A tryptophan, set on a strand near methionines, a phenylalanine and an isoleucine, marks the greasy part of this site on apolipoprotein M from a percomorph fish. Beside that patch run loops carrying charged and polar side chains. The binder is a helical miniprotein of 86 residues. Nothing here has been tested at the bench: the structures and all effects on binding are a model's predictions.

Target sequence: MLKEVFSLVLSLYTLLYQTIVPCLEPEMLSVNTIDRQKHLGTWYFKAAVSHREADIQKFRVLDNIVFTMEERANDTLLLTGHMRMGDNCIKQTWTYHINLESNDLELEGRPQRKNLLWSGKWAECSECIIFQEIEPPLDKEKGTQDSLHRHMLYARSSNSSEMVATFLKNAACHSMQASVTPRQEKEFCT

Starting binder: MDEERRRFRRKEFEKMKEEQPEYLRQWLRKKGYNPDGPATDEQMDKYFEENDERVEAIFIKYLFAGADMDALEEYKEELRRKYGRR

Predicted starting complex, target first:
């Protein structure tokens, strides 16, 4: 009886807290020439979150991911991902064109995908970056086919994970309760 | 816009269909088989038994690249029917 009442009170408190206290808002990063230099180099994948499992489920088969962001001519960023799947390494590249007017990144080949950079504020991590991807469904009759809305947390540190709990908590405040974190049991790919 | 998206998704799927056989040819060569001739059913069974994870890794690569997901799943099912994979 006392444990059941305590559990109910705790549940009600949590619900009320979420509805009264505003969620921490993310801080957008600038993609201008000066500020973008801070985003280049190596990033380690730490978590992905979404409202929907379908947006993040592909990450579950990966043990770890290392990204390298490089600048190219004509406001172009090249993202190279090295992904560990079991004993295999997968290499993939993405080309982004910087749109200074809208402060976003346009993925080559996916013109309807909006890609935004955010500071590590949601993770309380100054050496973190958050990458948001949004894409509308292709076939409205089939619902969510080829649609996307997710946030991905990246850190400069390969072995640190203390920022993940904070990121997941703040994402859940925004109703993004589907999440995945890498196992990191195997060597990083190169 | 929608037609450009469909074309891109198809293009990435076709890249996957080119990469899968290339890895098979490399494996055949490594085993001392003829990489340019048709593989026997026994060779294909052994290939999938030994390289199941790599075959799946190639699918995952192109899933991340944005290939047509319905086409990828259909092709995976075709392989399951032909070679008895799970």
């Amino acid at each position: 009886m006392l444990k059941e009442v305590f559990s109910l009170v705790l549940s009600l408190y949590t619900l009320l807290y979420q509805t009264i206290v505003p969620c921490l808002e993310p801080e957008m990063l600038s993609v201008n020439t000066i500020d973008r230099q801070k985003h280049l180099g190596t990033w380690y994948f730490k978590a992905a979150v979404s409202h929907r499992e379908a947006d993040i489920q592909k990450f579950r088969v990966l043990d770890n991911i290392v990204f390298t962001m490089e600048e190219r001519a004509n406001d172009t960023l090249l993202l190279t991902g090295h992904m560990r799947m079991g004993d295999n390494c997968i290499k993939q590249t993405w080309t982004y064109h910087i749109n200074l007017e809208s402060n976003d990144l346009e993925l080559e080949g996916r013109p309807q995908r909006k890609n935004l950079l955010w500071s590590g504020k949601w993770a309380e991590c100054s050496e973190c970056i958050i990458f948001q991807e949004i894409e509308p469904p292709l076939d409205k009759e089939k619902g969510t086919q080829d649609s996307l809305h997710r946030h991905m947390l990246y850190a400069r540190s390969s072995n640190s994970s203390e920022m993940v709990a904070t990121f997941l908590k703040n994402a859940a405040c925004h109703s993004m309760q589907a999440s995945v974190t890498p196992r990191q049991e195997k060597e990083f790919c190169t | 816009m929608d037609e450009e998206r469909r074309r891109f998704r198809r293009k990435e799927f076709e890249k996957m269909k080119e990469e899968q056989p290339e890895y098979l040819r490399q494996w055949l060569r490594k085993k001392g088989y003829n990489p340019d001739g048709p593989a026997t059913d026994e060779q294909m069974d052994k290939y999938f038994e030994e390289n199941d994870e790599r075959v799946e890794a190639i699918f995952i690569k192109y899933l991340f690249a944005g290939a047509d997901m319905d086409a990828l799943e259909e092709y995976k099912e075709e392989l399951r029917r032909k070679y008895g994979r799970r």

The binder's second helix lies across the greasy patch, with its Phe64 against the target's Lys58, Phe59, Leu62, Met83 and Trp94, and its Ile60 against Val61, Met85 and Ile90. Its first helix meets the loops, where its Arg5 and Arg9 pair with the target's Glu135 and Asp146. Each variant is compared with the baseline, the best design up to that point.

L63A is predicted to stabilize the complex. Leu63, late in the binder's second helix, rests against the target's Lys58 and makes a backbone hydrogen bond with it. Alanine keeps the touch, though the hydrogen bond drops out, so the contacts do not account for the gain. Perhaps a small, helix-friendly residue simply sits more easily beside the lysine. This variant becomes the baseline.

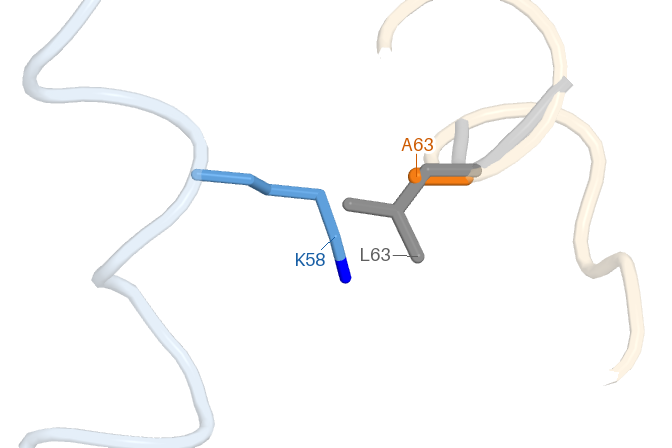
L63A beside the target's Lys58, with the old side chain in gray, the new one in orange and target residues in blue. The close-ups each come from a single predicted structure, whose polar contacts are dashed; the text goes by what most predictions agree on, which may be fewer bonds.

With E56P, computed binding goes down sharply. The binder's Glu56 leans on the target's Met85 from within the second helix, and with proline there the model cannot place the binder reliably. Proline has no amide hydrogen to give to a helix, so it probably distorts the segment that carries Ile60 and Phe64. The glutamate stays.

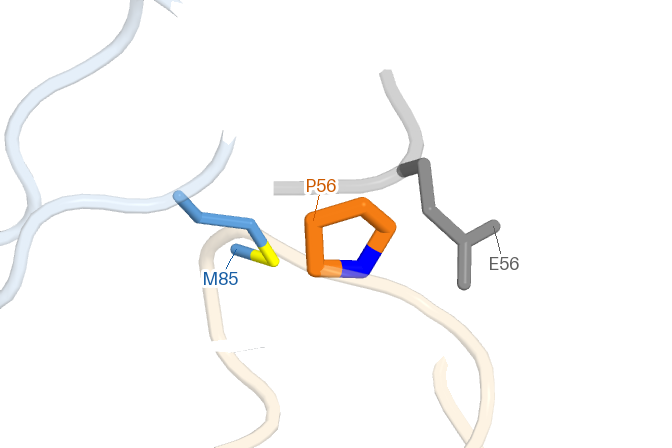
E56P and the target's Met85.

E53K is expected to hurt badly. Glu53, a turn earlier in the same helix, lies against the target's Gly86 and hydrogen bonds to Asn88 and the backbone of Asp87. It also sits near Asp87's negative charge, which a lysine might seem to complement, yet the variant has no dependable docking. Lysine cannot accept hydrogen bonds, and that may matter more than charge here.

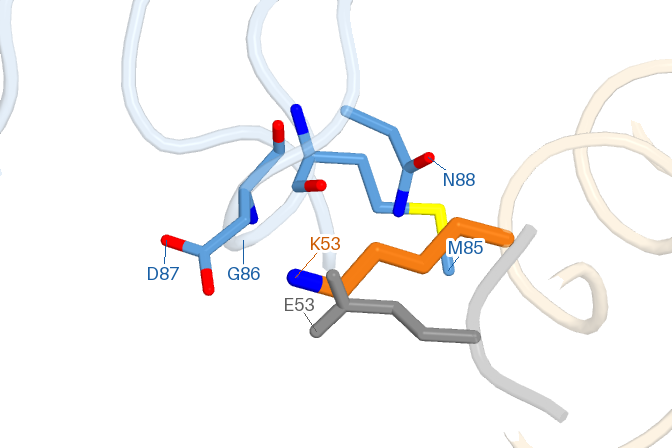
E53K laid onto the earlier pose, with the target's Met85, Gly86, Asp87 and Asn88.

E53S is predicted to be harmless, though no improvement. Serine gives up the contacts with the target's Gly86 and Asp87, sheds the like-charge pairing, and keeps the hydrogen bond to Asn88. That bond, which either side chain can make through an oxygen, looks like the useful part. The baseline retains Glu53.

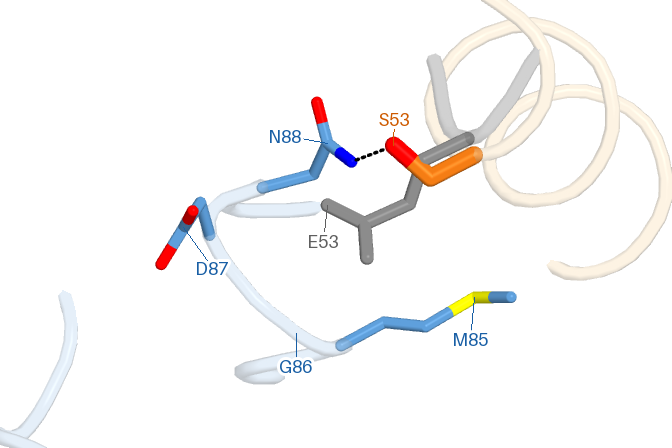
E53S against the target's stretch from Met85 to Asn88.

The E4L variant is predicted to bind much more weakly. Glu4, in the binder's first helix, only grazes the target's Pro111, and leucine finds no lasting partner. The binder shifts: its Met1 reaches the target's Gln57 and Lys58, and its Lys61 bonds to the backbone of Lys91, but its Asp2 leaves Leu138 and its Arg5 stops lying against Gln112 and Glu135. Glutamate may help hold this arginine-rich helix in shape. The mutation is dropped.

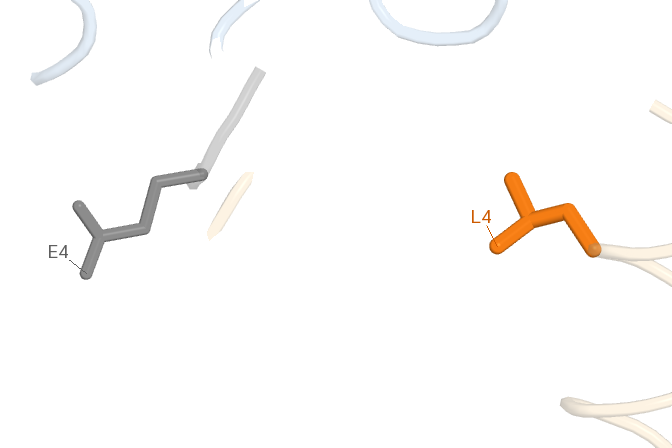
E4L with the old binder laid onto the new pose, and no target residue near enough to draw.

A57F is predicted to destabilize the complex severely. The binder's Ala57 tucks against the target's Asn88 and Ile90, in the middle of the second helix's contact face. With phenylalanine, the binder's position becomes uncertain. The surroundings are largely hydrophobic, but a ring probably needs more room than the close approach allows, and alanine remains.

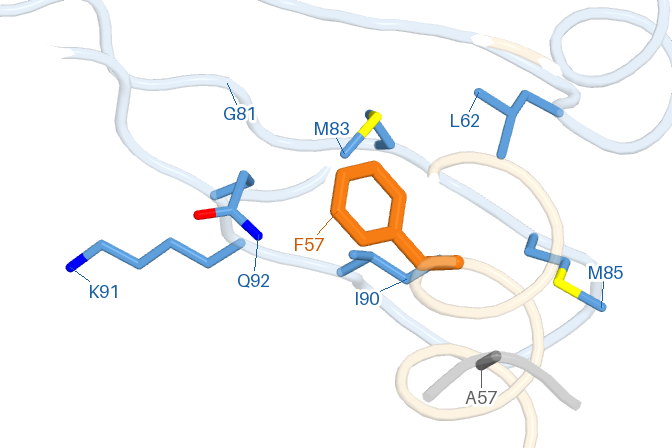
A57F laid onto the earlier pose, among target residues including Met83, Met85, Ile90 and Gln92.

Computed binding also falls steeply for R6Q. Arg6, on the binder's first helix, lies along the target's Leu138, whereas glutamine holds no steady contact. The binder moves, and its Arg5 comes away from the target's Gln112. Arginine's long hydrocarbon stem can cover a leucine, and glutamine may be too short to do so. Arg6 is kept.

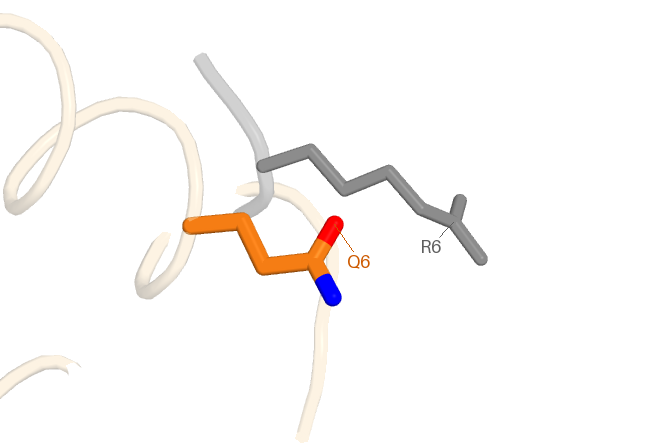
R6Q with the old binder laid onto the new pose, and no target residue within drawing range.

R54T is expected to help. In the baseline, the second helix's Arg54 merely rests on the target's Asn88, while threonine hydrogen bonds to it. Farther along, the binder's Ala63 recovers the backbone hydrogen bond with the target's Lys58. A compact polar side chain may let the helix seat better at both places. The baseline now carries L63A/R54T.

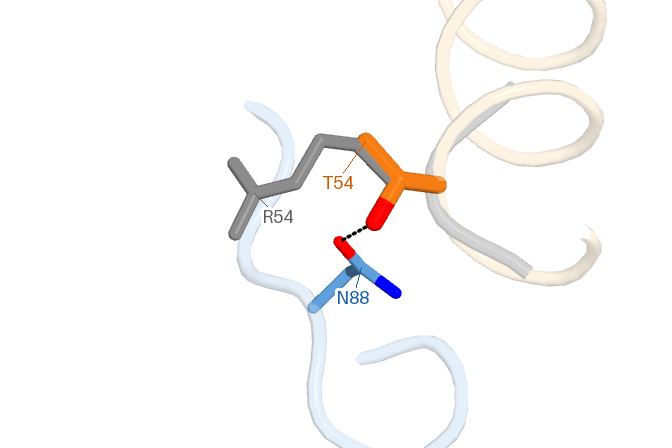
R54T next to the target's Asn88.

T54K leaves computed binding about where it is. Lysine touches the target's Asn88 without a hydrogen bond, the binder's Ala63 loses its bond to Lys58, and its Asp2 comes near the like-charged Asp139 of the target. That these changes cost so little suggests the hydrogen bonds are not the whole explanation for threonine's advantage over arginine. Thr54 stays.

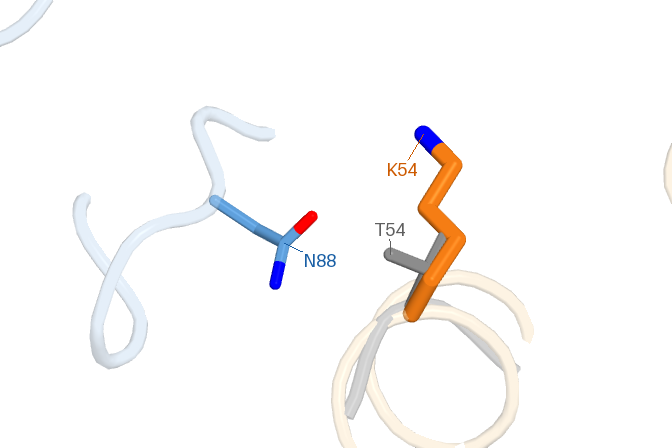
T54K and the target's Asn88.

R9M is predicted to be very harmful. The first helix's Arg9 lies against the target's Leu138 and Asp146 and forms a salt bridge with the aspartate. Methionine has much of the length but none of the charge, and the model no longer settles on a binding mode. The salt bridge is the likely loss, and the arginine is retained.

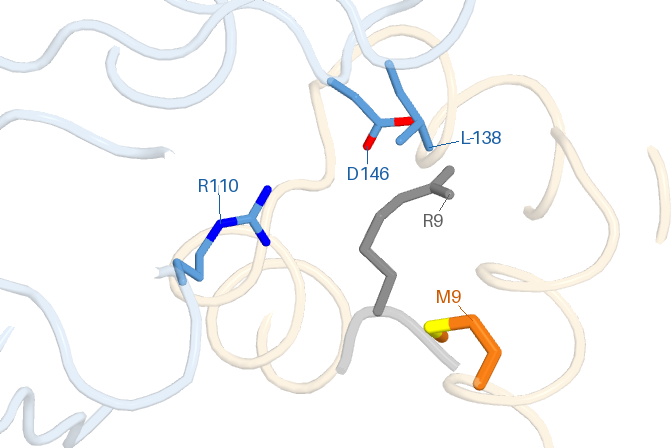
R9M laid onto the earlier pose, with the target's Arg110, Leu138 and Asp146.

M69Q is expected to hurt a great deal. Met69, in the binder's third helix, rests against the target's Gln145, and swapping it for glutamine leaves the docking in doubt. The side chains are similar in size, so methionine's nonpolar character may be what counts, either at the interface or within the binder. The baseline is unchanged.

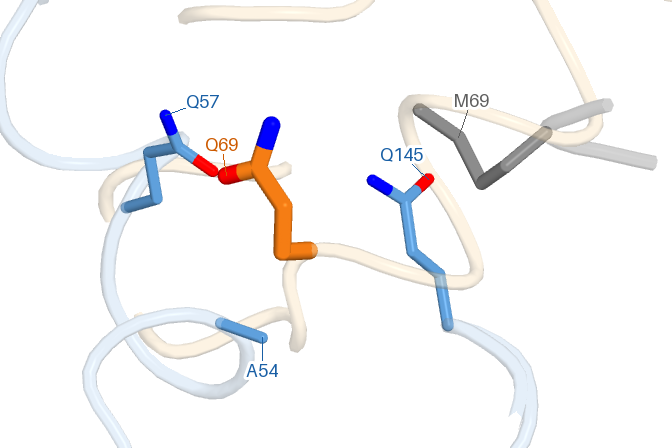
M69Q laid onto the earlier pose, near the target's Ala54, Gln57 and Gln145.

For Q43E, computed binding drops heavily. Gln43, early in the binder's second helix, has no persistent contact with the target, yet the variant yields no trustworthy complex. The interface offers no explanation. One possibility is that another negative charge, close to the binder's own Asp41, Glu42 and Asp45, unsettles its fold. Glutamine stays.

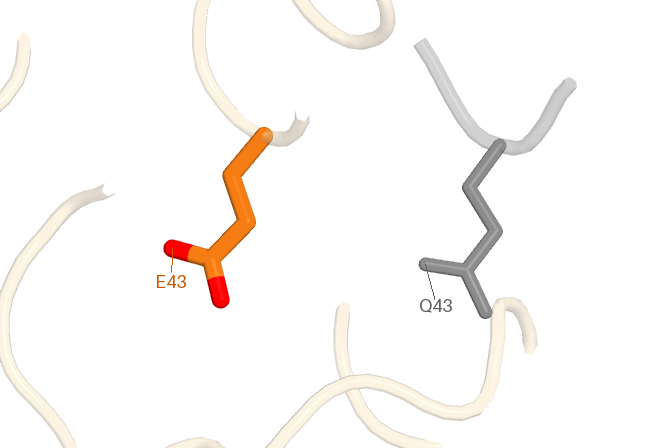
Q43E laid onto the earlier pose, with no target residue close enough to show.

T54S is predicted to destabilize the complex strongly. The binder's Thr54 hydrogen bonds to the target's Asn88, and although serine also has a hydroxyl, the variant cannot be placed with confidence. Since lysine is tolerated here, a hydroxyl appears neither necessary nor sufficient. Threonine, lysine and arginine all offer more carbon surface than serine, which may be the requirement. Threonine is kept.

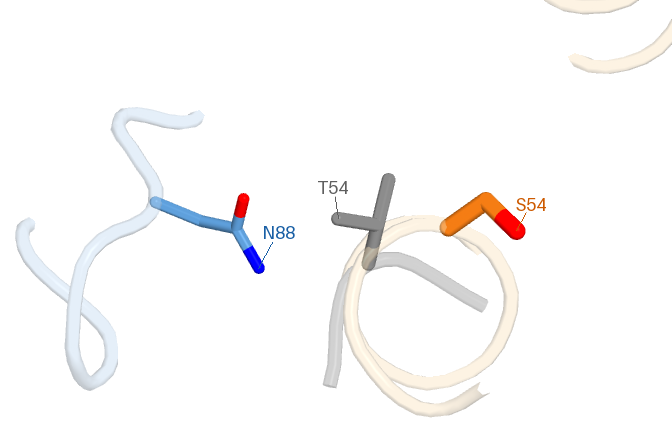
T54S beside the target's Asn88.

The A65G variant is predicted to bind far more weakly. Ala65, at the end of the binder's second helix, only brushes the target's Gln92, but with glycine no reliable arrangement emerges. So light a contact is unlikely to be the cause. More plausibly, glycine loosens the helix right beside the binder's Phe64. Alanine remains.

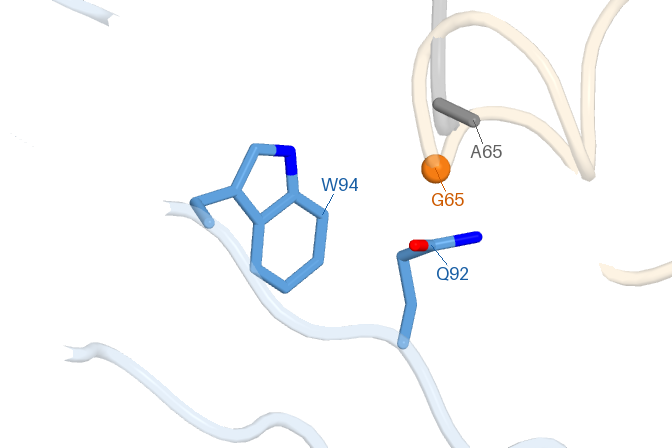
A65G laid onto the earlier pose, with the target's Gln92 and Trp94.

D2N is predicted to be highly harmful. Asp2, at the start of the binder's first helix, touches the target's Leu138, and the near-identical shape of asparagine does not preserve a convincing docking. That contact hardly explains it. A negative charge favors a helix's amino end and could also offset the binder's nearby arginines, so the effect may be internal. The aspartate stays.

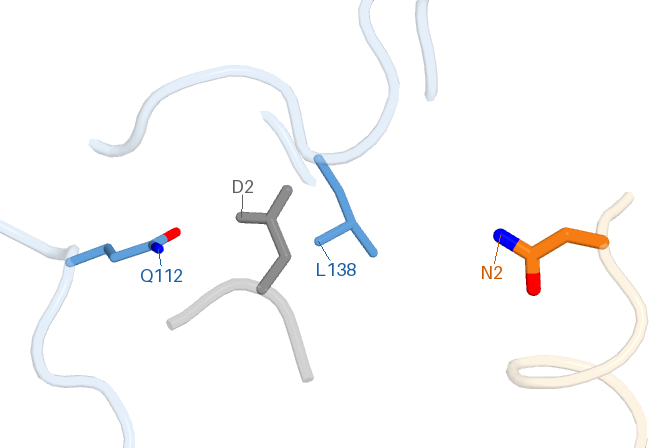
D2N laid onto the earlier pose, near the target's Gln112 and Leu138.

E53M sends computed binding a long way down. Methionine removes the binder's like-charge pairing with the target's Asp87, but it cannot reproduce Glu53's hydrogen bonds to Asn88 and the Asp87 backbone, and the binder's placement becomes unreliable. Glutamate and serine serve here while lysine and methionine do not, which points to a need for a side-chain oxygen facing Asn88. The mutation is set aside.

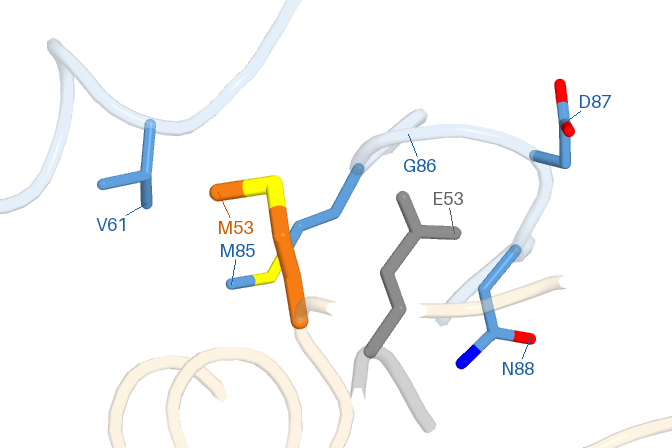
E53M with the target's Val61 and its stretch from Met85 to Asn88.

The best design overall is L63A/R54T. It is predicted to bind much more tightly than the starting binder, and its modelled interface is well defined.

Final binder: MDEERRRFRRKEFEKMKEEQPEYLRQWLRKKGYNPDGPATDEQMDKYFEENDETVEAIFIKYAFAGADMDALEEYKEELRRKYGRR

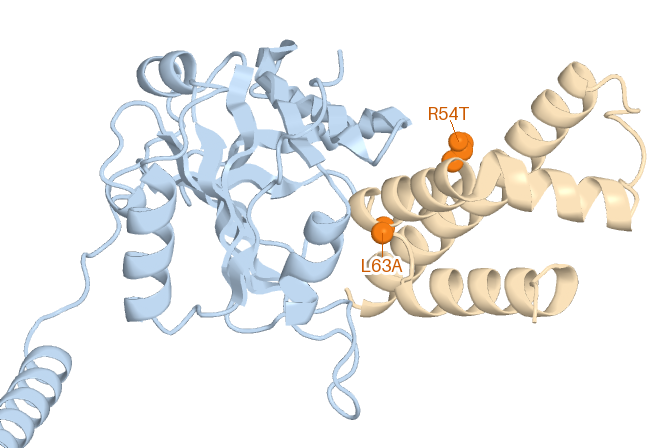
The whole final complex, with the target in pale blue, the binder in pale orange and the mutated side chains as orange spheres.

The predictions favor a binder that engages both the greasy patch and the loops. On the patch, the binder's Phe64 and Ile60 supply the hydrophobic contacts, though neither is varied here, and alanine is preferred to phenylalanine at 57 and to leucine at 63. Facing the target's Asn88, binder position 53 does best with an oxygen-bearing glutamate or serine, and position 54 with threonine or lysine. At the loops, the favored design has Arg9 paired with the target's Asp146, Arg6 along Leu138 and Met69 against Gln145, while the unmutated Arg5 bridges to Glu135.

The predictions disfavor proline or glycine in the second helix, bulk at 57, lysine or methionine at 53, serine at 54, and neutral replacements for Arg6 or Arg9. They also warn against treating lightly engaged positions as free, since changing the binder's Asp2, Glu4, Gln43 or Ala65 is computed to be costly despite little contact with the target, or none.